Point mutations in a minibinder against peptidyl-prolyl cis-trans isomerase

The target was peptidyl-prolyl cis-trans isomerase, with this sequence: MRTGQFFVFLFSLLAVFTSVDAKKKKVDKTVTSRVYFDIEIDGKPEGRIEFDLYGKQVPKTAENFRALCTGEKGVGQSGKPLWYKGSSFHRVIPGFMCQGGDFTMGNGMGGESIYGEKFPDENFGLKHSKPYLLSMANSGPDSNGSQFFITVDKTPWLNGRHVVFGRVSKGIDVVKKIEAVGSQSGTTSKKVVIADSGELPLEKEEGATTEKEQEL

The starting minibinder was: MSPGEREAKRRDEARRLAAGQEELKEMLAEVLAEVADPGTGGDRRARLEKMARDMKIDLEYGARLFAAS

The predicted pose of the binder on its target:
């Protein structure tokens, strides 16, 4: 065999060792907390969305969302409550995603994390591989605040750019109602409000054992 | 926060947004090149065309955020 063929085999052996190392760092989809939104559209109650948060894979990112659901951190640096309750979905694009979490300005220019205005990208281990995932909106690298989006299709071009940290566990029908009032520009034809948000108890057996695979 | 600190923070955020926009533009170009390839199958072409549309929408949104800041 030529010398070039030998180097190709050497690279293949290195790729095998890299693959073995990657198994040690595989994604951990253990659900550590469950949270909810109660949704109103133009003041009409439309139902509850429940979320599973992957606090083993992304503990800081999951904790931020959990605490912003409960409002337990009180008032932030902006002078506004660190709380999703009362905030809106301001950018909704059918077939793509539903975005919200700007409780300081309501328009995509604001928001604040429980750690300060922004916090770093924790990791990109979870991918935008399915509809109904939770991911952090941002304004570039290491700029996570409080804004998030719920996917309604695969969005693989967002991998490595946005931190996935949870999924919709119940209330996909409510997410579809939000999606239905969106537009290609992202403006909503009706006001979509998180009328209430909070934390739910973990389901004992399901939260601990079933999250080895990427599923809704 | 002082006006000078606020201004420096805005400039840093603008740089981060611009870097993300450049990366997304490069990815969009790759998607559009595959859309243009005659060998791309019809079902895959349709999915890539939707992906490109959504990427363009995201680029336009990012551009509006940049202009508003």
């Amino acid at each position: 065999m030529r010398t070039g063929q030998f180097f190709v085999f050497l690279f293949s052996l290195l790729a095998v060792f890299t693959s073995v190392d990657a198994k040690k760092k595989k994604v951990d989809k253990t659900v550590t907390s469950r949270v909810y939104f109660d949704i109103e559209i133009d003041g009409k109650p439309e139902g509850r969305i429940e979320f599973d948060l992957y606090g083993k894979q992304v503990p800081k990112t999951a904790e931020n969302f959990r605490a912003l659901c409960t409002g337990e951190k009180g008032v932030g640096q902006s002078g506004k409550p660190l709380w999703y309750k009362g905030s809106s979905f301001h950018r909704v694009i059918p077939g793509f995603m539903c975005q919200g979490g700007d409780f300081t300005m309501g328009n995509g220019m604001g928001g604040e994390s429980i750690y300060g205005e922004k916090f770093p990208d924790e990791n990109f281990g979870l991918k935008h591989s399915k509809p109904y995932l939770l991911s952090m909106a941002n304004s570039g690298p290491d700029s996570n605040g409080s804004q998030f989006f719920i996917t309604v299709d695969k969005t693989p071009w967002l991998n490595g750019r946005h931190v996935v940290f949870g999924r919709v566990s119940k209330g996909i029908d409510v997410v579809k109602k939000i999606e239905a009032v969106g537009s290609q520009s992202g403006t909503t034809s009706k006001k979509v409000v998180i009328a209430d948000s909070g934390e739910l108890p973990l389901e004992k057996e399901e939260g601990a054992t079933t999250e080895k695979e990427q599923e809704l | 926060m002082s006006p000078g600190e606020r201004e420096a923070k805005r400039r840093d955020e603008a740089r981060r947004l611009a870097a993300g926009q450049e990366e997304l533009k490069e990815m969009l170009a790759e998607v559009l090149a595959e859309v243009a390839d005659p060998g791309t199958g019809g079902d895959r072409r349709a999915r890539l065309e939707k992906m490109a549309r959504d990427m363009k929408i995201d680029l336009e949104y990012g551009a509006r955020l940049f202009a508003a800041s």

All structures and binding effects here were computed rather than measured, so experiments could tell a different story.

1. L65A trimmed a leucine on the binder's second helix that rested against Met109, in a target loop. There was reason to expect much weaker binding than with the starting design, which remained the parent. The variant could not be placed reliably on the target. A lone methyl group was probably too short to maintain the hydrophobic contact with the methionine.

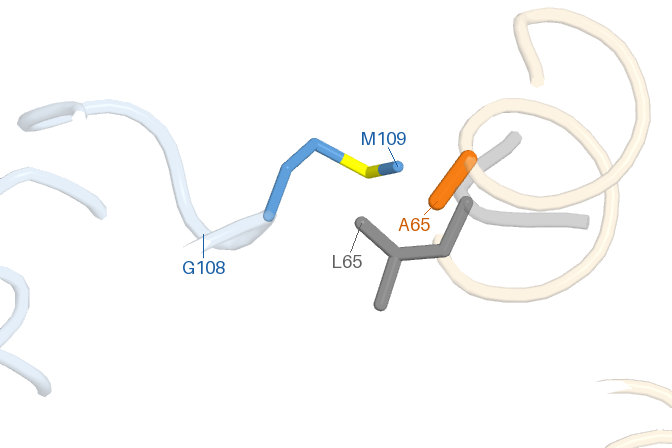
L65A beside target Gly108 and Met109, with the old side chain in gray, the new one in orange and target residues in blue. Each close-up shows one of several predicted models, with close polar atoms joined by dashes; only those that persist from model to model count as bonds in the text.

2. M51L replaced a second-helix methionine that lay against target Pro156 and Trp157. Given this mutation, the variant was expected to fall far short of the parent in binding. No trustworthy bound structure emerged. Leucine is also hydrophobic, so the likely problem was shape: its branched side chain may not settle against those two rings as a flexible methionine can.

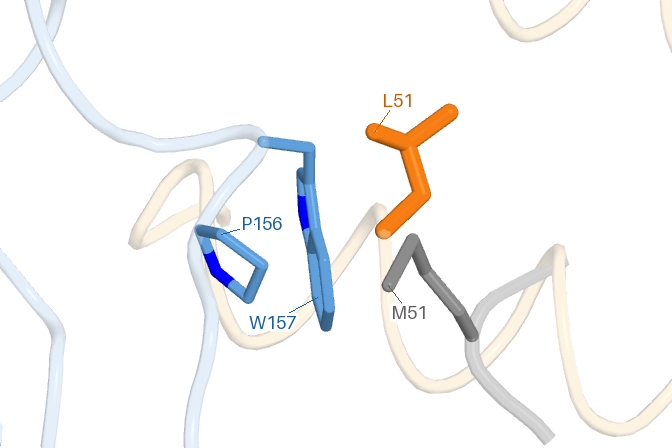
M51L with target Pro156 and Trp157.

3. K9H changed a lysine on the binder's first helix that formed a salt bridge with target Glu117. Carrying it, the binder was predicted to attach less firmly, and its position on the target became uncertain. Histidine is shorter than lysine and mostly uncharged at neutral pH, so it presumably made a poorer partner for the glutamate.

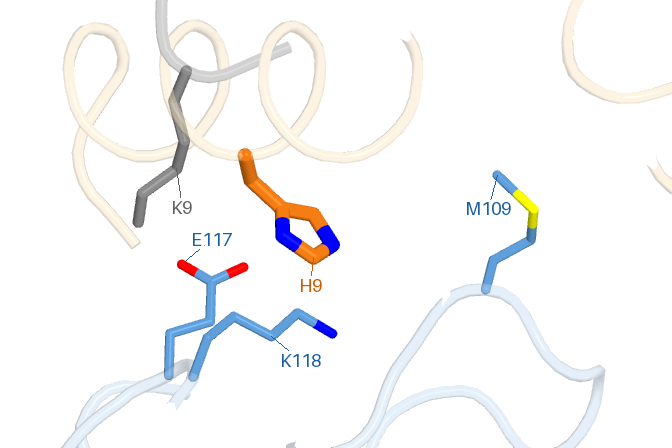
K9H near target Met109, Glu117 and Lys118.

4. L17F enlarged a first-helix leucine that only grazed target loop residues Ser139 and Gly140. The variant's affinity was estimated to be higher than the parent's, and it became the new parent. Phe17 brushed the same two residues and also target Pro141, while binder Ile57 lost its packing against target Ile93. An aromatic ring may suit the surface beside a proline, but such light contacts did not clearly explain the gain.

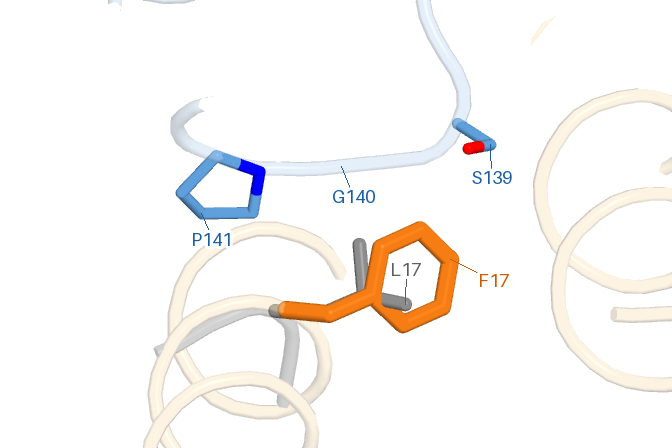
L17F alongside target Ser139, Gly140 and Pro141.

5. E13R reversed the charge of a first-helix glutamate that had no consistent target contact in the L17F parent. The computed verdict was that it strongly destabilized binding, and the parent kept Glu13. The modelling gave no dependable arrangement of the two chains. With no steady interaction there to lose, the contacts offered no explanation.

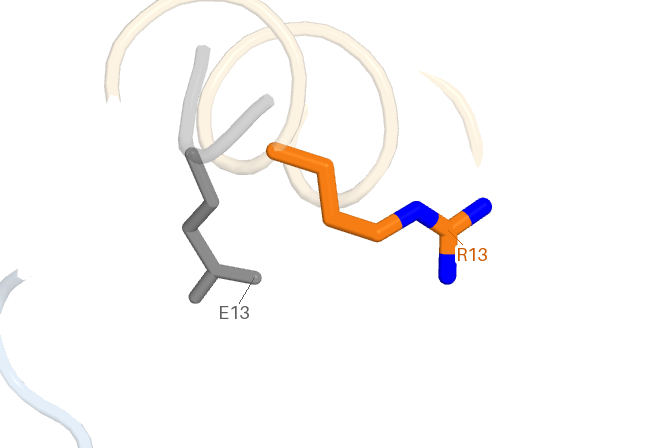
E13R on the binder, with no target residue close enough to be drawn.

6. A68Y put a tyrosine near the end of the second helix, where the alanine sat against target Met109. There were grounds to expect a large loss of binding strength. The variant had no well-defined placement, so no new contacts could be assigned. A spot that suited a methyl group may have had no room for a phenol ring.

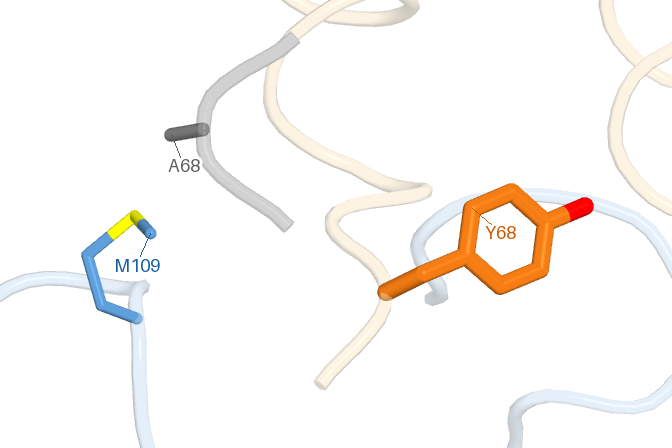
A68Y next to target Met109.

7. F17T exchanged the phenylalanine that skimmed target Ser139, Gly140 and Pro141 for a small polar residue. The variant was expected to bind far less well than the parent, and how it would sit on the target was unresolved. Threonine offers less nonpolar surface than phenylalanine or leucine, and its beta branching is unfavorable in helices. Either could have contributed.

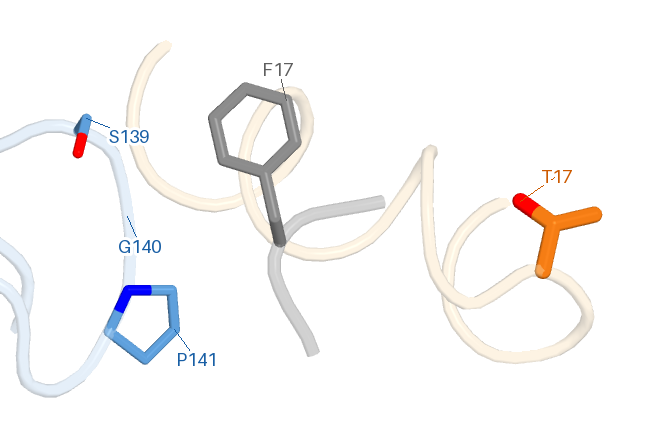
F17T with target Ser139, Gly140 and Pro141.

8. Y61H substituted a smaller ring for the second-helix tyrosine that leaned on Arg91, in a target strand. With histidine there, the binder was predicted to hold on much less firmly. His61 still lay against Arg91, but the binder shifted, bringing its Ile57 back against target Ile93 and giving its Asp58 a hydrogen bond to target Trp157. Those additions evidently did not compensate. Tyrosine's larger, electron-rich ring may be a better partner for the arginine.

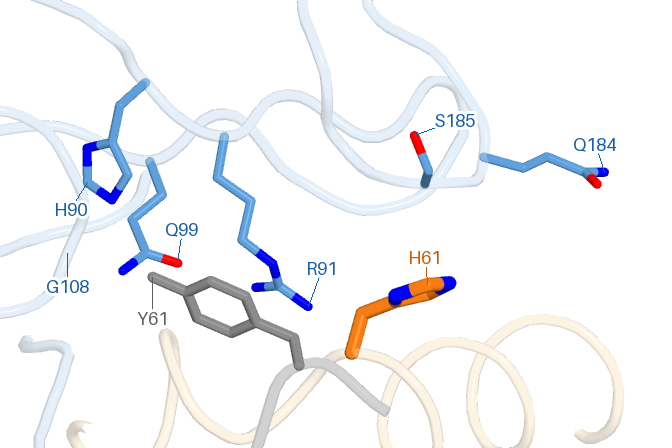
Y61H among target residues including His90, Arg91 and Gln99.

9. Y61D placed a negative charge at the same position, where the tyrosine met the positively charged target Arg91. Affinity was estimated to be far lower than the parent's, and no convincing complex was obtained. Although aspartate can pair with arginine, it is short and costly to strip of water, and it probably could not replace the broad contact of a ring.

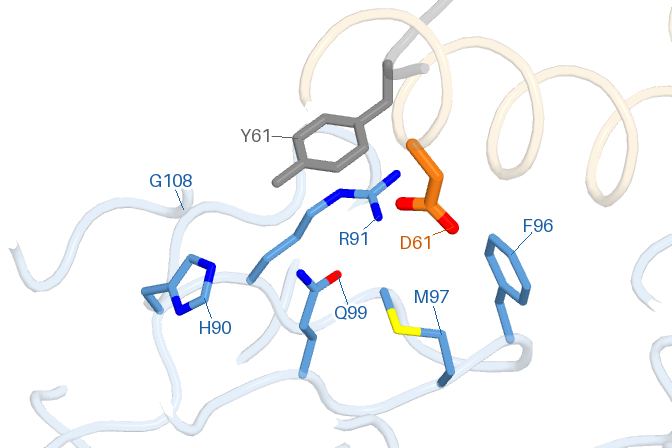
Y61D with nearby target residues, including Arg91, Phe96 and Gln99.

10. M55R introduced a charge in place of a second-helix methionine that pressed against target Trp157. The prediction classed it as strongly destabilizing for binding and left the binder's orientation in doubt. Arginine can stack on tryptophan, but this site seemed to need a nonpolar side chain, perhaps because a charged group would have been partly buried.

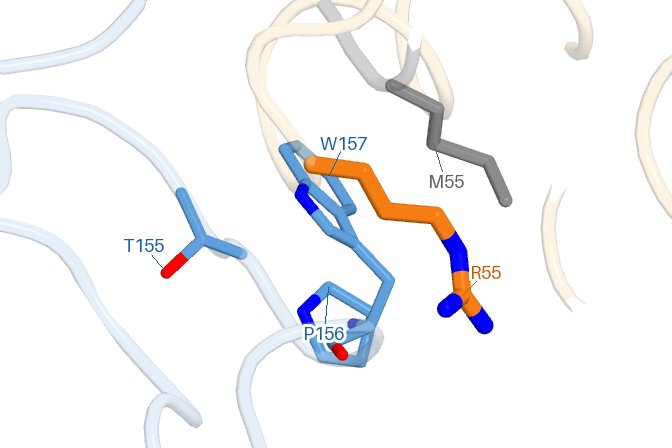
M55R beside target Thr155, Pro156 and Trp157.

11. Y61S removed the ring that lay on target Arg91, leaving a short side chain with a hydroxyl. There was reason to expect weaker binding, so Tyr61 stayed. Ser61 formed a hydrogen bond to Arg91 in place of the packing, which may be why it cost less than histidine or aspartate. Together, the three substitutions suggested that tyrosine's broad surface was worth more here than a small polar group.

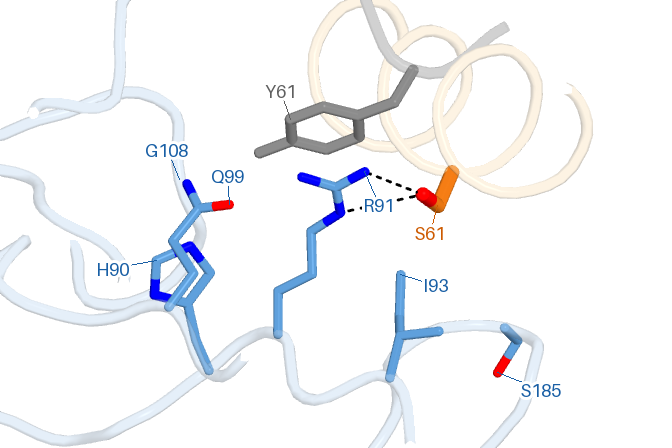
Y61S near target residues including His90, Arg91 and Ile93.

12. I57E made an acid of a second-helix isoleucine that had only glancing contact with target Arg91, Ile93 and Gln184. Given this change, the variant was expected to trail the parent in binding by a wide margin. It could not be positioned with any certainty. A carboxylate beside the nonpolar Ile93 may have cost more than any attraction to Arg91 returned, and it would also have been close to the binder's own Asp54 and Asp58.

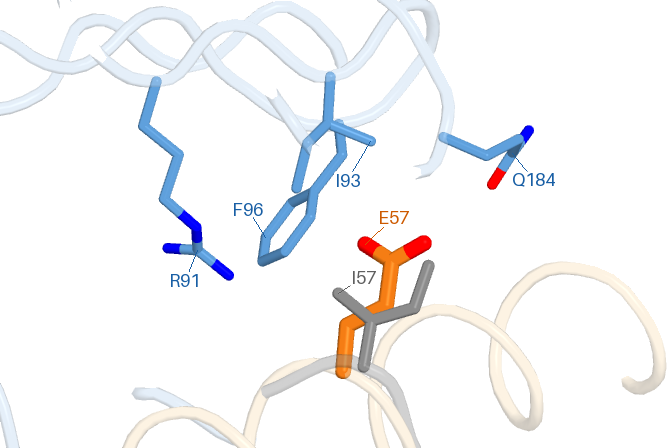
I57E with target Arg91, Ile93, Phe96 and Gln184.

13. L65M gave a longer, unbranched side chain to the position where leucine now touched target Met109 and Ser139. Carrying it, the binder was predicted to attach more firmly, and L17F+L65M became the parent. Met65 lay against target Gly108 and Met109, while binder Leu24 lost its contact with target Trp157. Considering the alanine result too, this loop appeared to favor a nonpolar side chain with reach and flexibility.

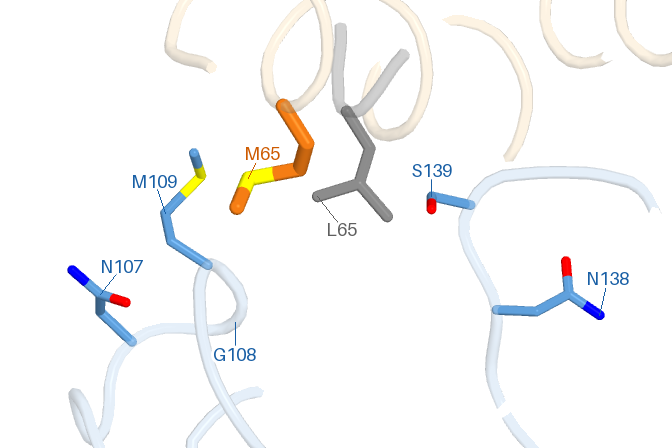
L65M among target residues including Gly108, Met109 and Ser139.

14. D54K reversed the charge of a second-helix aspartate tucked against target Phe96 and Trp157. The modelled effect was a large drop in affinity relative to the parent, with no reliable binding geometry. Lysine may have been too long for the space by those rings, or its charge may have been unwelcome on a target surface that also carried Arg91 and Arg161.

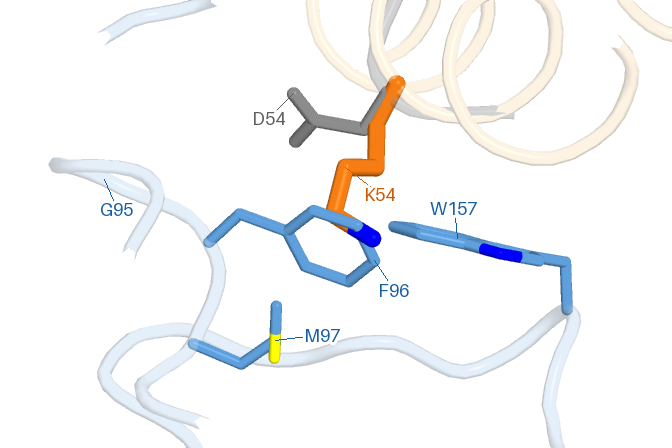
D54K beside target Gly95, Phe96, Met97 and Trp157.

15. F17Q put a polar amide in place of the phenylalanine, which in this parent only brushed target Ser139. The predicted verdict was again a strong destabilization of binding, and no clear bound arrangement was found. Glutamine is comfortable in helices, so lost nonpolar bulk was a likelier shared explanation for this result and F17T than helix stability alone.

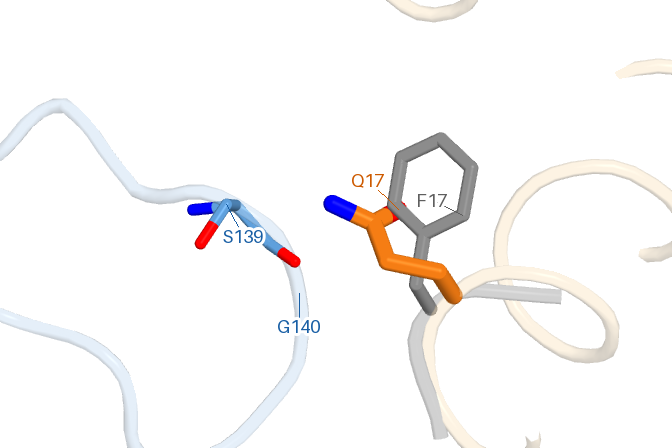
F17Q next to target Ser139 and Gly140.

16. E13R was made again, this time on the L17F+L65M parent, where Glu13 lightly touched target Lys118. There was reason to expect much stronger binding, and the mutation was kept. Arg13 formed hydrogen bonds to the backbone of target Ser139 and Pro141, and the binder shifted. Its Phe17 settled onto target Pro141, and its Leu24 and Asp58 onto target Trp157. In exchange, Asp58 gave up its salt bridge with target Arg91 and its contact with target Phe96, and binder Met65 left target Gly108. Arginine's length and hydrogen-bond donors probably suited the loop's backbone carbonyls. This variant differed from variant 5 only by L65M, so the predicted benefit depended on Met65, though the contacts did not show why.

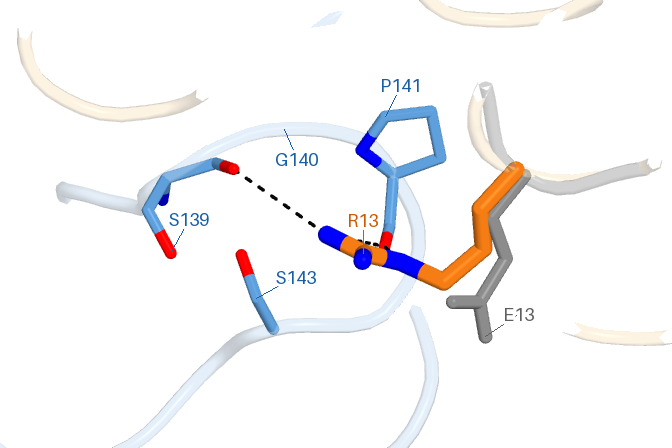
E13R with target Ser139, Gly140, Pro141 and Ser143.

The best design overall was E13R+L17F+L65M, predicted to bind far better than the starting design and with a confidently modelled interface. Its sequence was: MSPGEREAKRRDRARRFAAGQEELKEMLAEVLAEVADPGTGGDRRARLEKMARDMKIDLEYGARMFAAS

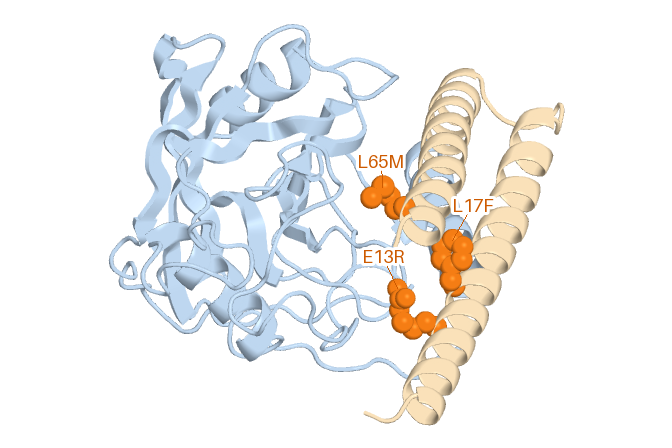
The whole final complex, with the target in pale blue, the binder in pale orange and the side chains of E13R+L17F+L65M as orange spheres.

For this target, the predictions favored a nonpolar cluster around its Trp157, supplied by binder Leu24, Met27, Met51 and Met55, with methionine preferred over leucine at 51 and over arginine at 55. Along the second helix they also favored a short aspartate at 54 by target Phe96, isoleucine at 57 on target Ile93, and tyrosine at 61 on target Arg91. Target Met109 was best matched by a long, flexible hydrophobe at binder position 65 and a small residue at 68. The target loop from Ser139 to Pro141 was best served by an aromatic ring at binder position 17 and, provided Met65 was present, an arginine at 13 to reach its backbone. Binder Arg16, Lys50 and Asp58 formed salt bridges with target Asp142, Asp153 and Arg161, respectively, although no mutation tested them.

The predictions argued against small or polar replacements at 17, smaller side chains at 61 or 65, bulk at 68, new charges at 55 or 57, lysine at 54, and histidine in place of Lys9. They also cautioned against treating a lightly contacting residue as free to change, or judging a mutation on a single parent.